# Mutating a nanobody against an actinomycete carrier domain-containing protein

The target is a carrier domain-containing protein from Actinomycetes.

Target sequence: MSENDRVLVDALTDLVRRTAYQICGEQPGVPQPEQLSDLDSFSVVQVLLELEKSTELMLLEELGSFRGSTFEELAENIVEIARDRNATPELAGRVRDLASSDQAPSA

Starting nanobody (both chains are numbered sequentially): QVKLEESGGGLVQAGRSLRLSCAASEHTSGYNAMGWFRQAPGKERESVAVIELYDGSPSYADSVKGRFTISRDNAKKTLYLQMNSLKPEDTAVYYCAAFNTGPNLGFSWGQGTQVTVSS

Predicted complex (target, then binder):
């Protein structure tokens, strides 16, 4: 993995984590997750669909070989998907724009 | 690998009902969940309903709560989506999926069935 990919993975890990926090935070009585495997099936799907919006990648089709339980592992796989589609610059730009906004989306 | 085939789509007037079926070619015991998804042309795919296979617990998107019901018949290896009080905004291709959301995340998809709701 290149140095640029590592920077992108770190930023995307933050996006994945915050997305999971948002999805779980909207559900009464659901604790904040520490990792992806803490989520129930509906919440995992909601996180993946929200990430498809943020990244403009078809994650539900492309993650068929994903193995992992952490936010970082998911972020690493998303970067690999983007690389295979020659879309790493677009992904990096979108993730950078989302990180620089500094505002959480309204509920 | 499980093969999923959707059926039951069609053209229907707003306010009416449809029932979608998803037949599985074999046991889905290798998966922890099944669900219905939909995508309209030019729009992002969304989850409609998910059922946990271990205990049958259903979950629904806010947009369909109270109108749609997901259910499963284990003997027939069939997943259902009962869609009541249909609206034009429900128009989409509906996809059945069987999937894992644990350490081996992965989705098996059906080919889709068109639902068109006219006003």
């Amino acid at each position: 993995m290149s140095e640029n990919d590592r920077v992108l993975v770190d930023a995307l890990t933050d996006l994945v984590r915050r997305t999971a926090y948002q999805i779980c935070g909207e559900q009464p009585g659901v604790p904040q997750p520490e990792q992806l495997s803490d989520l129930d099936s509906f919440s995992v799907v909601q996180v993946l669909l929200e990430l498809e919006k943020s990244t403009e990648l078809m994650l539900l089709e492309e993650l068929g070989s994903f193995r992992g339980s952490t936010f970082e592992e998911l972020a690493e796989n998303i970067v690999e998907i983007a690389r295979d589609r020659n879309a790493t610059p677009e992904l990096a730009g979108r993730v950078r724009d989302l990180a620089s906004s500094d505002q959480a989306p309204s509920a | 690998q499980v093969k999923l085939e959707e059926s039951g789509g069609g053209l229907v007037q707003a306010g009416r009902s449809l029932r979608l079926s998803c037949a599985a070619s074999e046991h889905t015991s290798g998966y922890n969940a099944m669900g219905w998804f939909r995508q309209a042309p030019g729009k992002e795919r969304e989850s409609v309903a998910v059922i946990e296979l271990y205990d049958g617990s259903p979950s629904y998107a806010d947009s369909v709560k109270g109108r749609f019901t997901i259910s499963r018949d284990n003997a027939k290896k069939t997943l259902y989506l009962q869609m009541n009080s249909l609206k034009p905004e429900d128009t989409a291709v509906y996809y059945c999926a069987a999937f894992n959301t644990g350490p081996n995340l992965g989705f098996s998809w059906g080919q889709g069935t068109q639902v068109t709701v006219s006003s």

All structures and binding changes here are computer predictions, not laboratory measurements.

## E52N, T101Q and L105M

With E52N in CDR2 and T101Q and L105M in CDR3, predicted affinity falls. The nanobody's E52 hydrogen-bonds to target S41, including its backbone, whereas N52 hardly reaches it. Q101 keeps threonine's hydrogen bond to S41, and M105 trades target L63 for L36 and V44. The lost bonds at 52 are a plausible cause, though this variant cannot separate the three mutations.

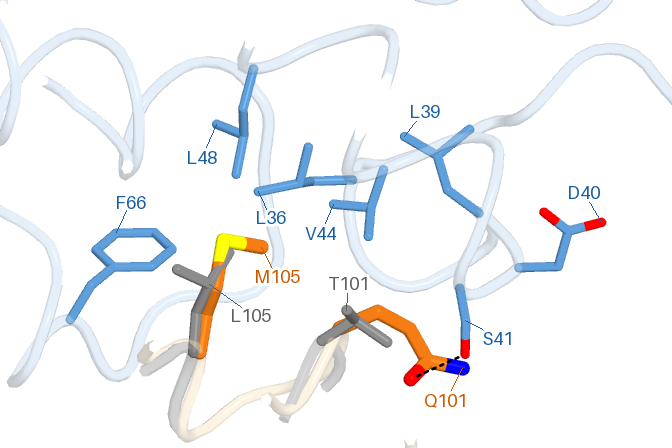
L105M and T101Q near target L36, S41, V44 and F66, with old side chains gray, new ones orange and target residues blue. Dashes in these pictures mark polar contacts in a single prediction; the text follows the consensus of the predictions, so the two can differ.

## E52L, P103F and G106W

Combining E52L with P103F and G106W in CDR3 is predicted to impair binding severely. No reliable complex emerges, so the new contacts are unknown. Leucine cannot replace glutamate's hydrogen bonds to target S41, and two added aromatic rings may crowd the loop.

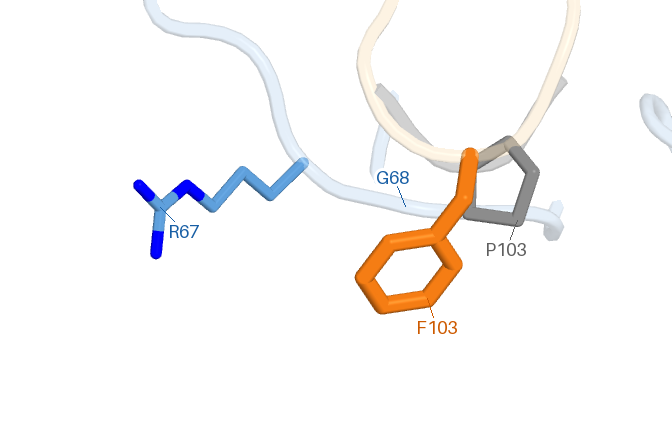
P103F beside target R67 and G68.

## E52N

On its own, E52N scores below the running best, still the starting nanobody. Both hydrogen bonds to target S41 disappear, and N52 finds no stable partner. Asparagine is shorter than glutamate and uncharged, so it may lack the reach or the accepting strength this site needs.

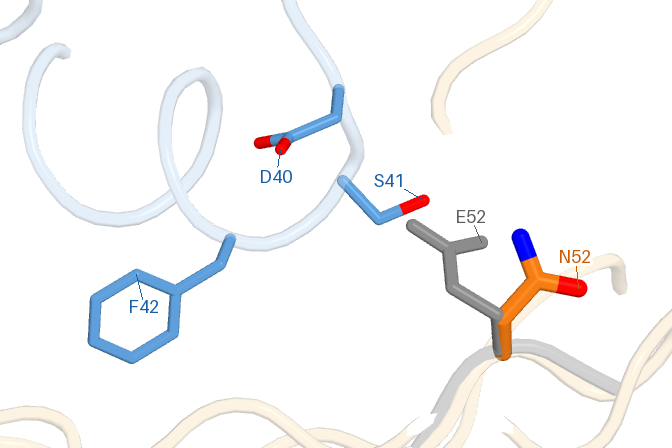
E52N near target D40, S41 and F42.

## E52Q, F99W and T101L

Predicted affinity falls sharply when E52Q joins the CDR3 mutations F99W and T101L. Q52 still bonds to target S41, but no longer to its backbone. L101 rests against target D40, S41 and V44 without threonine's hydrogen bond, while W99 contacts V45 as phenylalanine did. Weaker bonding around S41 could explain the drop, as could tryptophan's bulk.

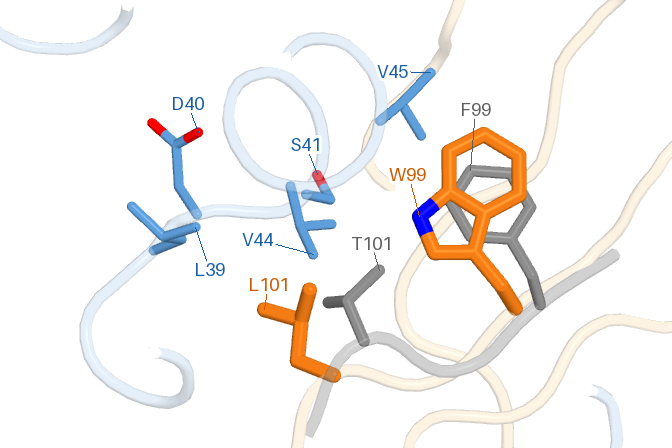
T101L and F99W with target D40, S41, V44 and V45.

## E52H

E52H is expected to hurt badly, and the prediction yields no trustworthy binding mode. Histidine can form hydrogen bonds, but its rigid, mostly neutral ring is probably a poor substitute for a flexible carboxylate at target S41.

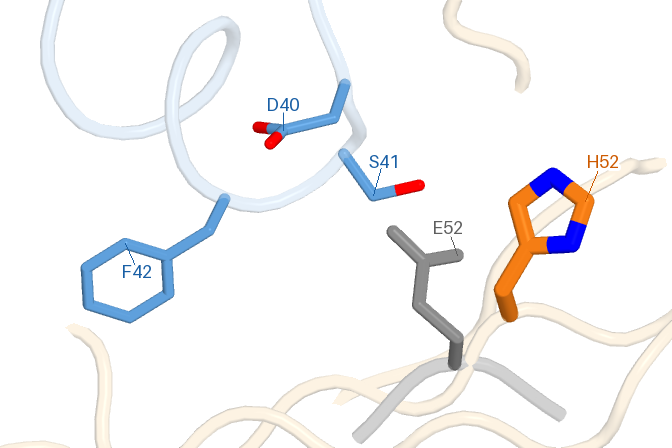
E52H alongside target D40, S41 and F42.

## F99I, P103I and F107H

The CDR3 variant F99I, P103I and F107H scores far below the running best. In the starting design, the nanobody's F99 and F107 cover target V45, with F107 also reaching L48 and L60. A smaller residue at 99 and a polar one at 107 may weaken this hydrophobic cluster, but the modelled complex is too uncertain to tell.

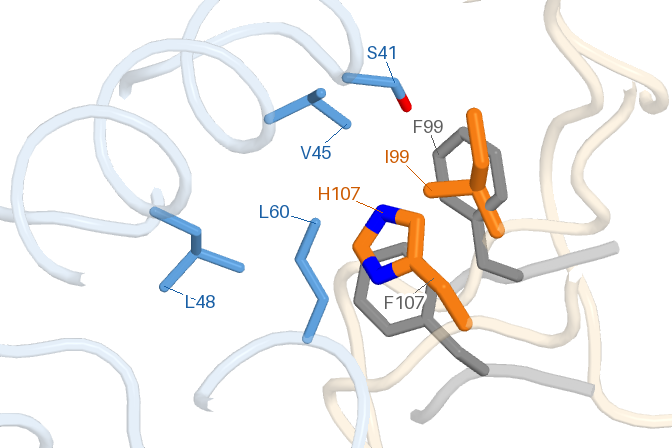
F107H and F99I near target V45, L48 and L60.

## G102R

Predicted affinity rises with G102R in CDR3. Glycine only grazes target G68, whereas arginine's long side chain donates a hydrogen bond to the backbone of target L39, in a loop. That extra attachment probably accounts for the gain. G102R is carried forward as the running best.

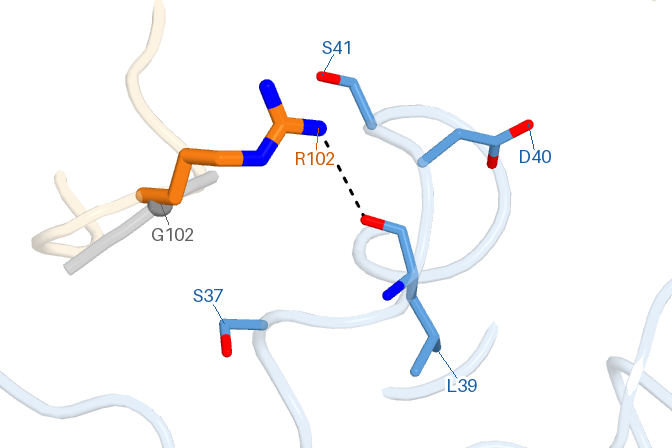
G102R with target S37, L39, D40 and S41.

## N32P

In CDR1, N32P is predicted to impair binding. Asparagine only brushes target S41, and proline makes no lasting contact. The nanobody's V50 also loses touch with S41, which suggests that proline's constrained backbone disturbs its surroundings.

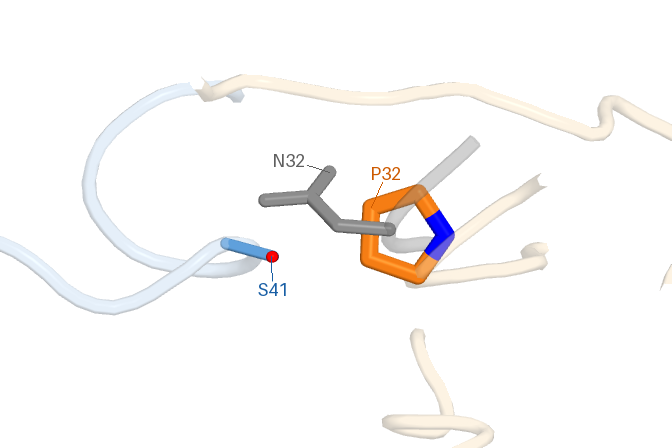
N32P near target S41.

## F99E

F99E sends predicted affinity steeply down, leaving no dependable model of the complex. The nanobody's phenylalanine lies against target V45. Burying a charge against that nonpolar side chain would cost glutamate its water with no partner in return, a likely reason for the loss.

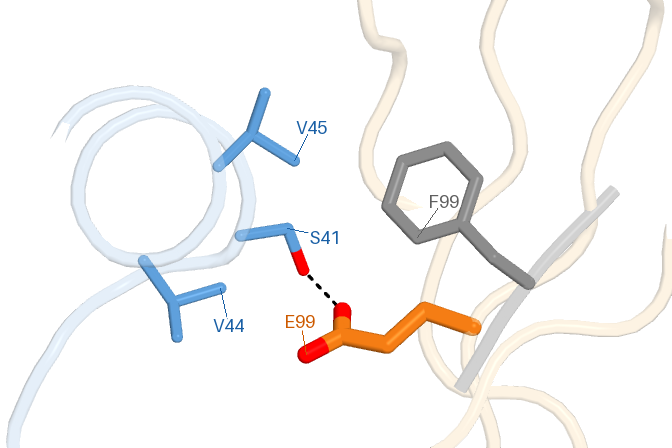
F99E beside target S41, V44 and V45.

## S59W

The CDR2 mutation S59W scores well below the running best. Tryptophan contacts target F42 just as serine did, while the nanobody's V50 loses its contact with S41. The large ring may push the surfaces out of register, though these modest contact changes do not fully explain the drop.

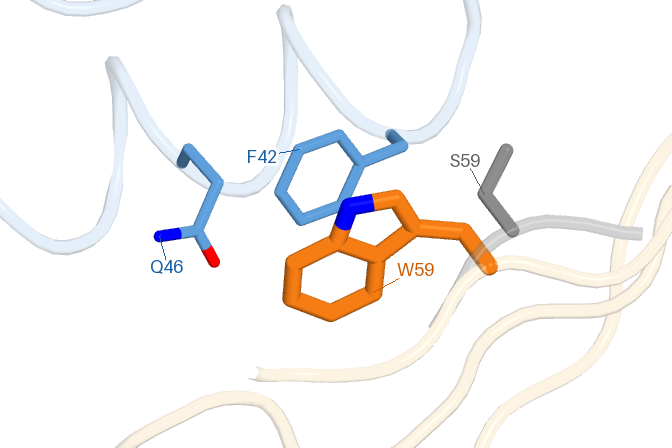
S59W near target F42 and Q46.

## P103G, N104S and L105I

Together, P103G, N104S and L105I in CDR3 are predicted to improve binding. P103 sits only loosely against target G68 in the running best, and G103 restores a backbone hydrogen bond present in the starting design. S104 keeps the contact with target R67. I105 stays against target L48, L63 and F66, though without leucine's backbone bond to F66.

Elsewhere, the nanobody's N32 gains a hydrogen bond to target S41, and its E44 forms a salt bridge with target K53. A more flexible loop may let the whole nanobody settle better, but no single mutation can take the credit. All three join G102R in the running best.

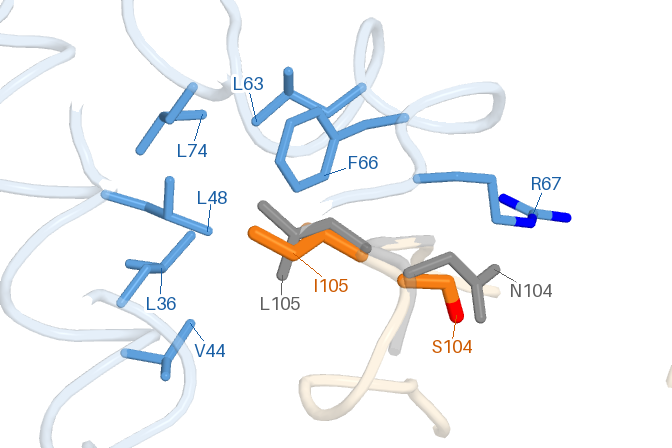
L105I and N104S with target L48, L63, F66 and R67.

## V50H

V50H in CDR2 is expected to hurt considerably. Histidine touches target S41 and F42, as valine did, but hydrogen bonds vanish elsewhere: nanobody S47 to target Q46, nanobody E52 to the S41 backbone, and nanobody G103 to target G68. The larger, more polar ring seems to shift the whole interface.

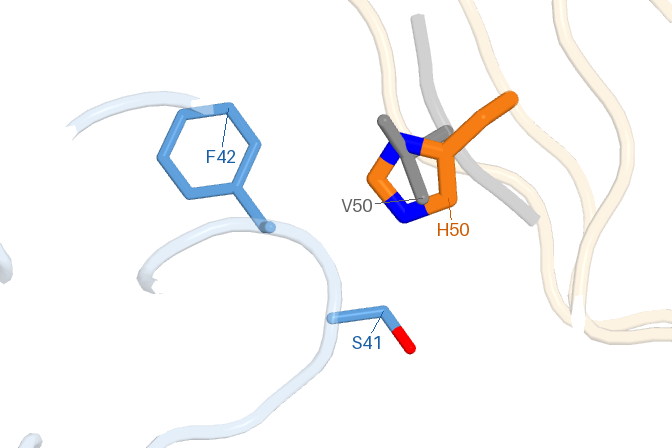
V50H against target S41 and F42.

## F99L, T101S and I105V

Shrinking three CDR3 side chains with F99L, T101S and I105V lowers predicted affinity a great deal. L99 scarcely meets target V45, and S101 keeps its hydrogen bond to S41 but fits less closely. V105 gains a backbone bond to target F66 while giving up L48 and L63, and the nanobody's G103 loses its bond to G68. Together, the smaller residues probably leave the hydrophobic surface underfilled.

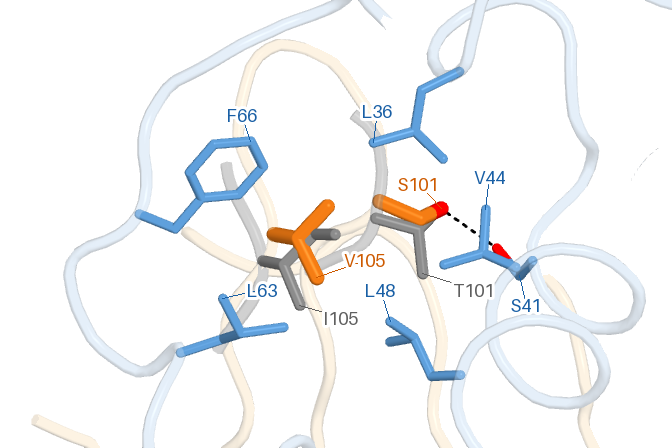
I105V and T101S near target S41, V44, L48, L63 and F66.

## V50F, I105M and G106V

A variant with V50F, I105M and G106V scores below the running best. F50 shifts from target S41 toward V45 while keeping F42. M105 exchanges target L63 for L36 and V44 and bonds to the F66 backbone, while V106, like glycine, hardly meets G64. The nanobody's S104 gains a hydrogen bond to target R67, but the bonds to the S41 and G68 backbones break. V50H broke those too, so bulk at 50 is a reasonable suspect.

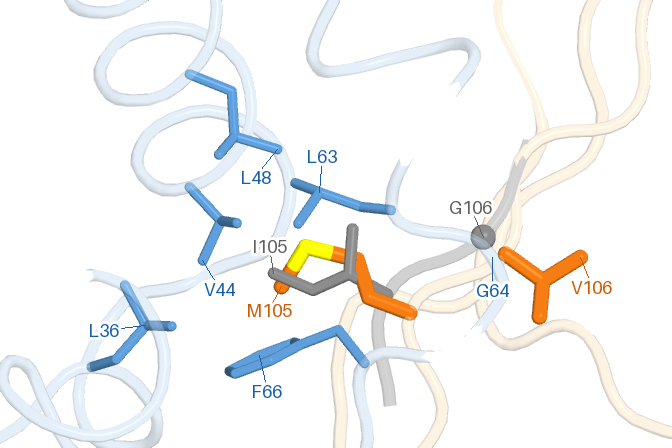
I105M and G106V with target L36, V44, L48, G64 and F66.

## F99M, G103F and G106D

F99M, G103F and G106D leave predicted affinity about level, and are not kept. M99 loosens the contact with target V45, while F103 retains the backbone bond to G68 and adds contacts with S37 and S69. D106 remains at the fringe of G64. Gains and losses may cancel, and phenylalanine evidently can fit at 103 in this setting.

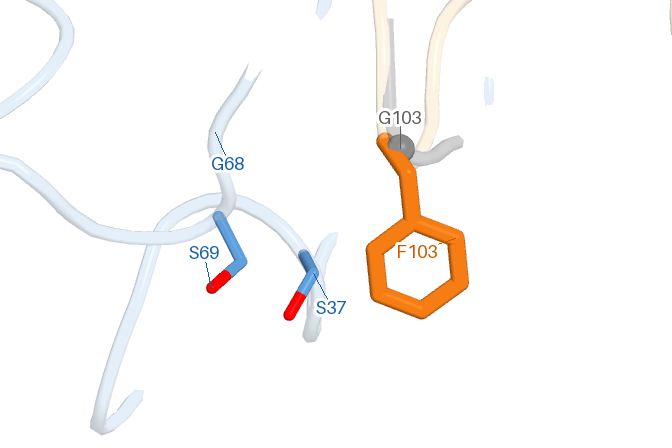
G103F beside target S37, G68 and S69.

## I105F

I105F scores about the same as the running best, which stays in place. Phenylalanine swaps target L48 and L63 for L36 and V44, and adds a backbone bond to F66. Meanwhile, the nanobody's F37 loses target L60 and its G103 loses the bond to G68. The result looks like an even trade.

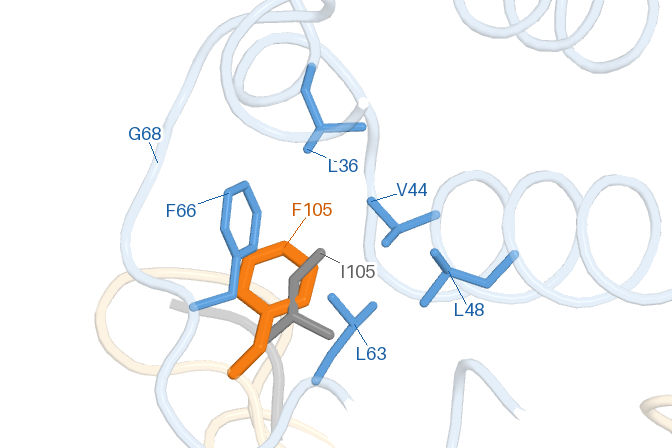
I105F among target L36, V44, L48, L63 and F66.

## The best design

The best design carries G102R, P103G, N104S and L105I. It scores far above the start, with a confidently predicted interface. The bond from R102 to target L39 is not among its final contacts, so arginine's lasting role is uncertain.

Final sequence: QVKLEESGGGLVQAGRSLRLSCAASEHTSGYNAMGWFRQAPGKERESVAVIELYDGSPSYADSVKGRFTISRDNAKKTLYLQMNSLKPEDTAVYYCAAFNTRGSIGFSWGQGTQVTVSS

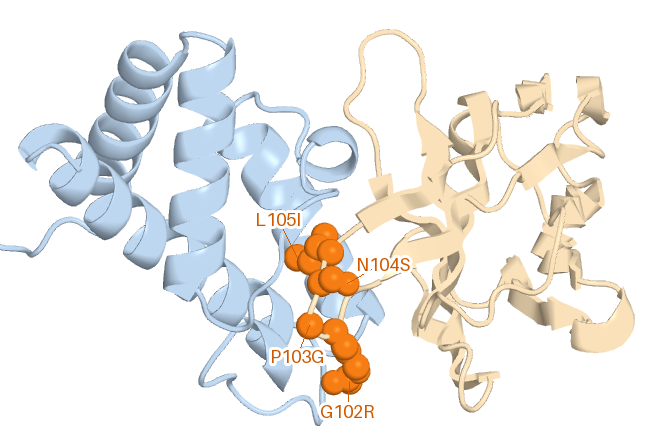
The final complex, with the target pale blue, the nanobody pale orange and the changed side chains as orange spheres.

## What this target wants from a binder

The predictions favor hydrogen bonds around target S41, supplied by the nanobody's N32, E52 and T101. Glutamate at 52 looks especially important, since every variant replacing it scores lower. Nearby, compact residues at nanobody positions 50 and 59 suit target F42.

They also favor hydrophobic cover for target V45, L48, L60, L63 and F66, provided by the nanobody's F37, F99, I105, F107 and W109. Position 105 accepts leucine, isoleucine or phenylalanine. In CDR3, arginine at 102 is preferred to glycine, and G103 and S104 sit well against target G68 and R67.

Framework residues add polar contacts in the model: the nanobody's E44 pairs with target K53, its R45 with target E52 and E61, and its S47 with target Q46. These positions, like 37 and 109, go untested.

The predictions argue against a negative charge at nanobody position 99, proline at 32, bulky rings at 50 or 59, and shrinking several of CDR3's contact residues at once.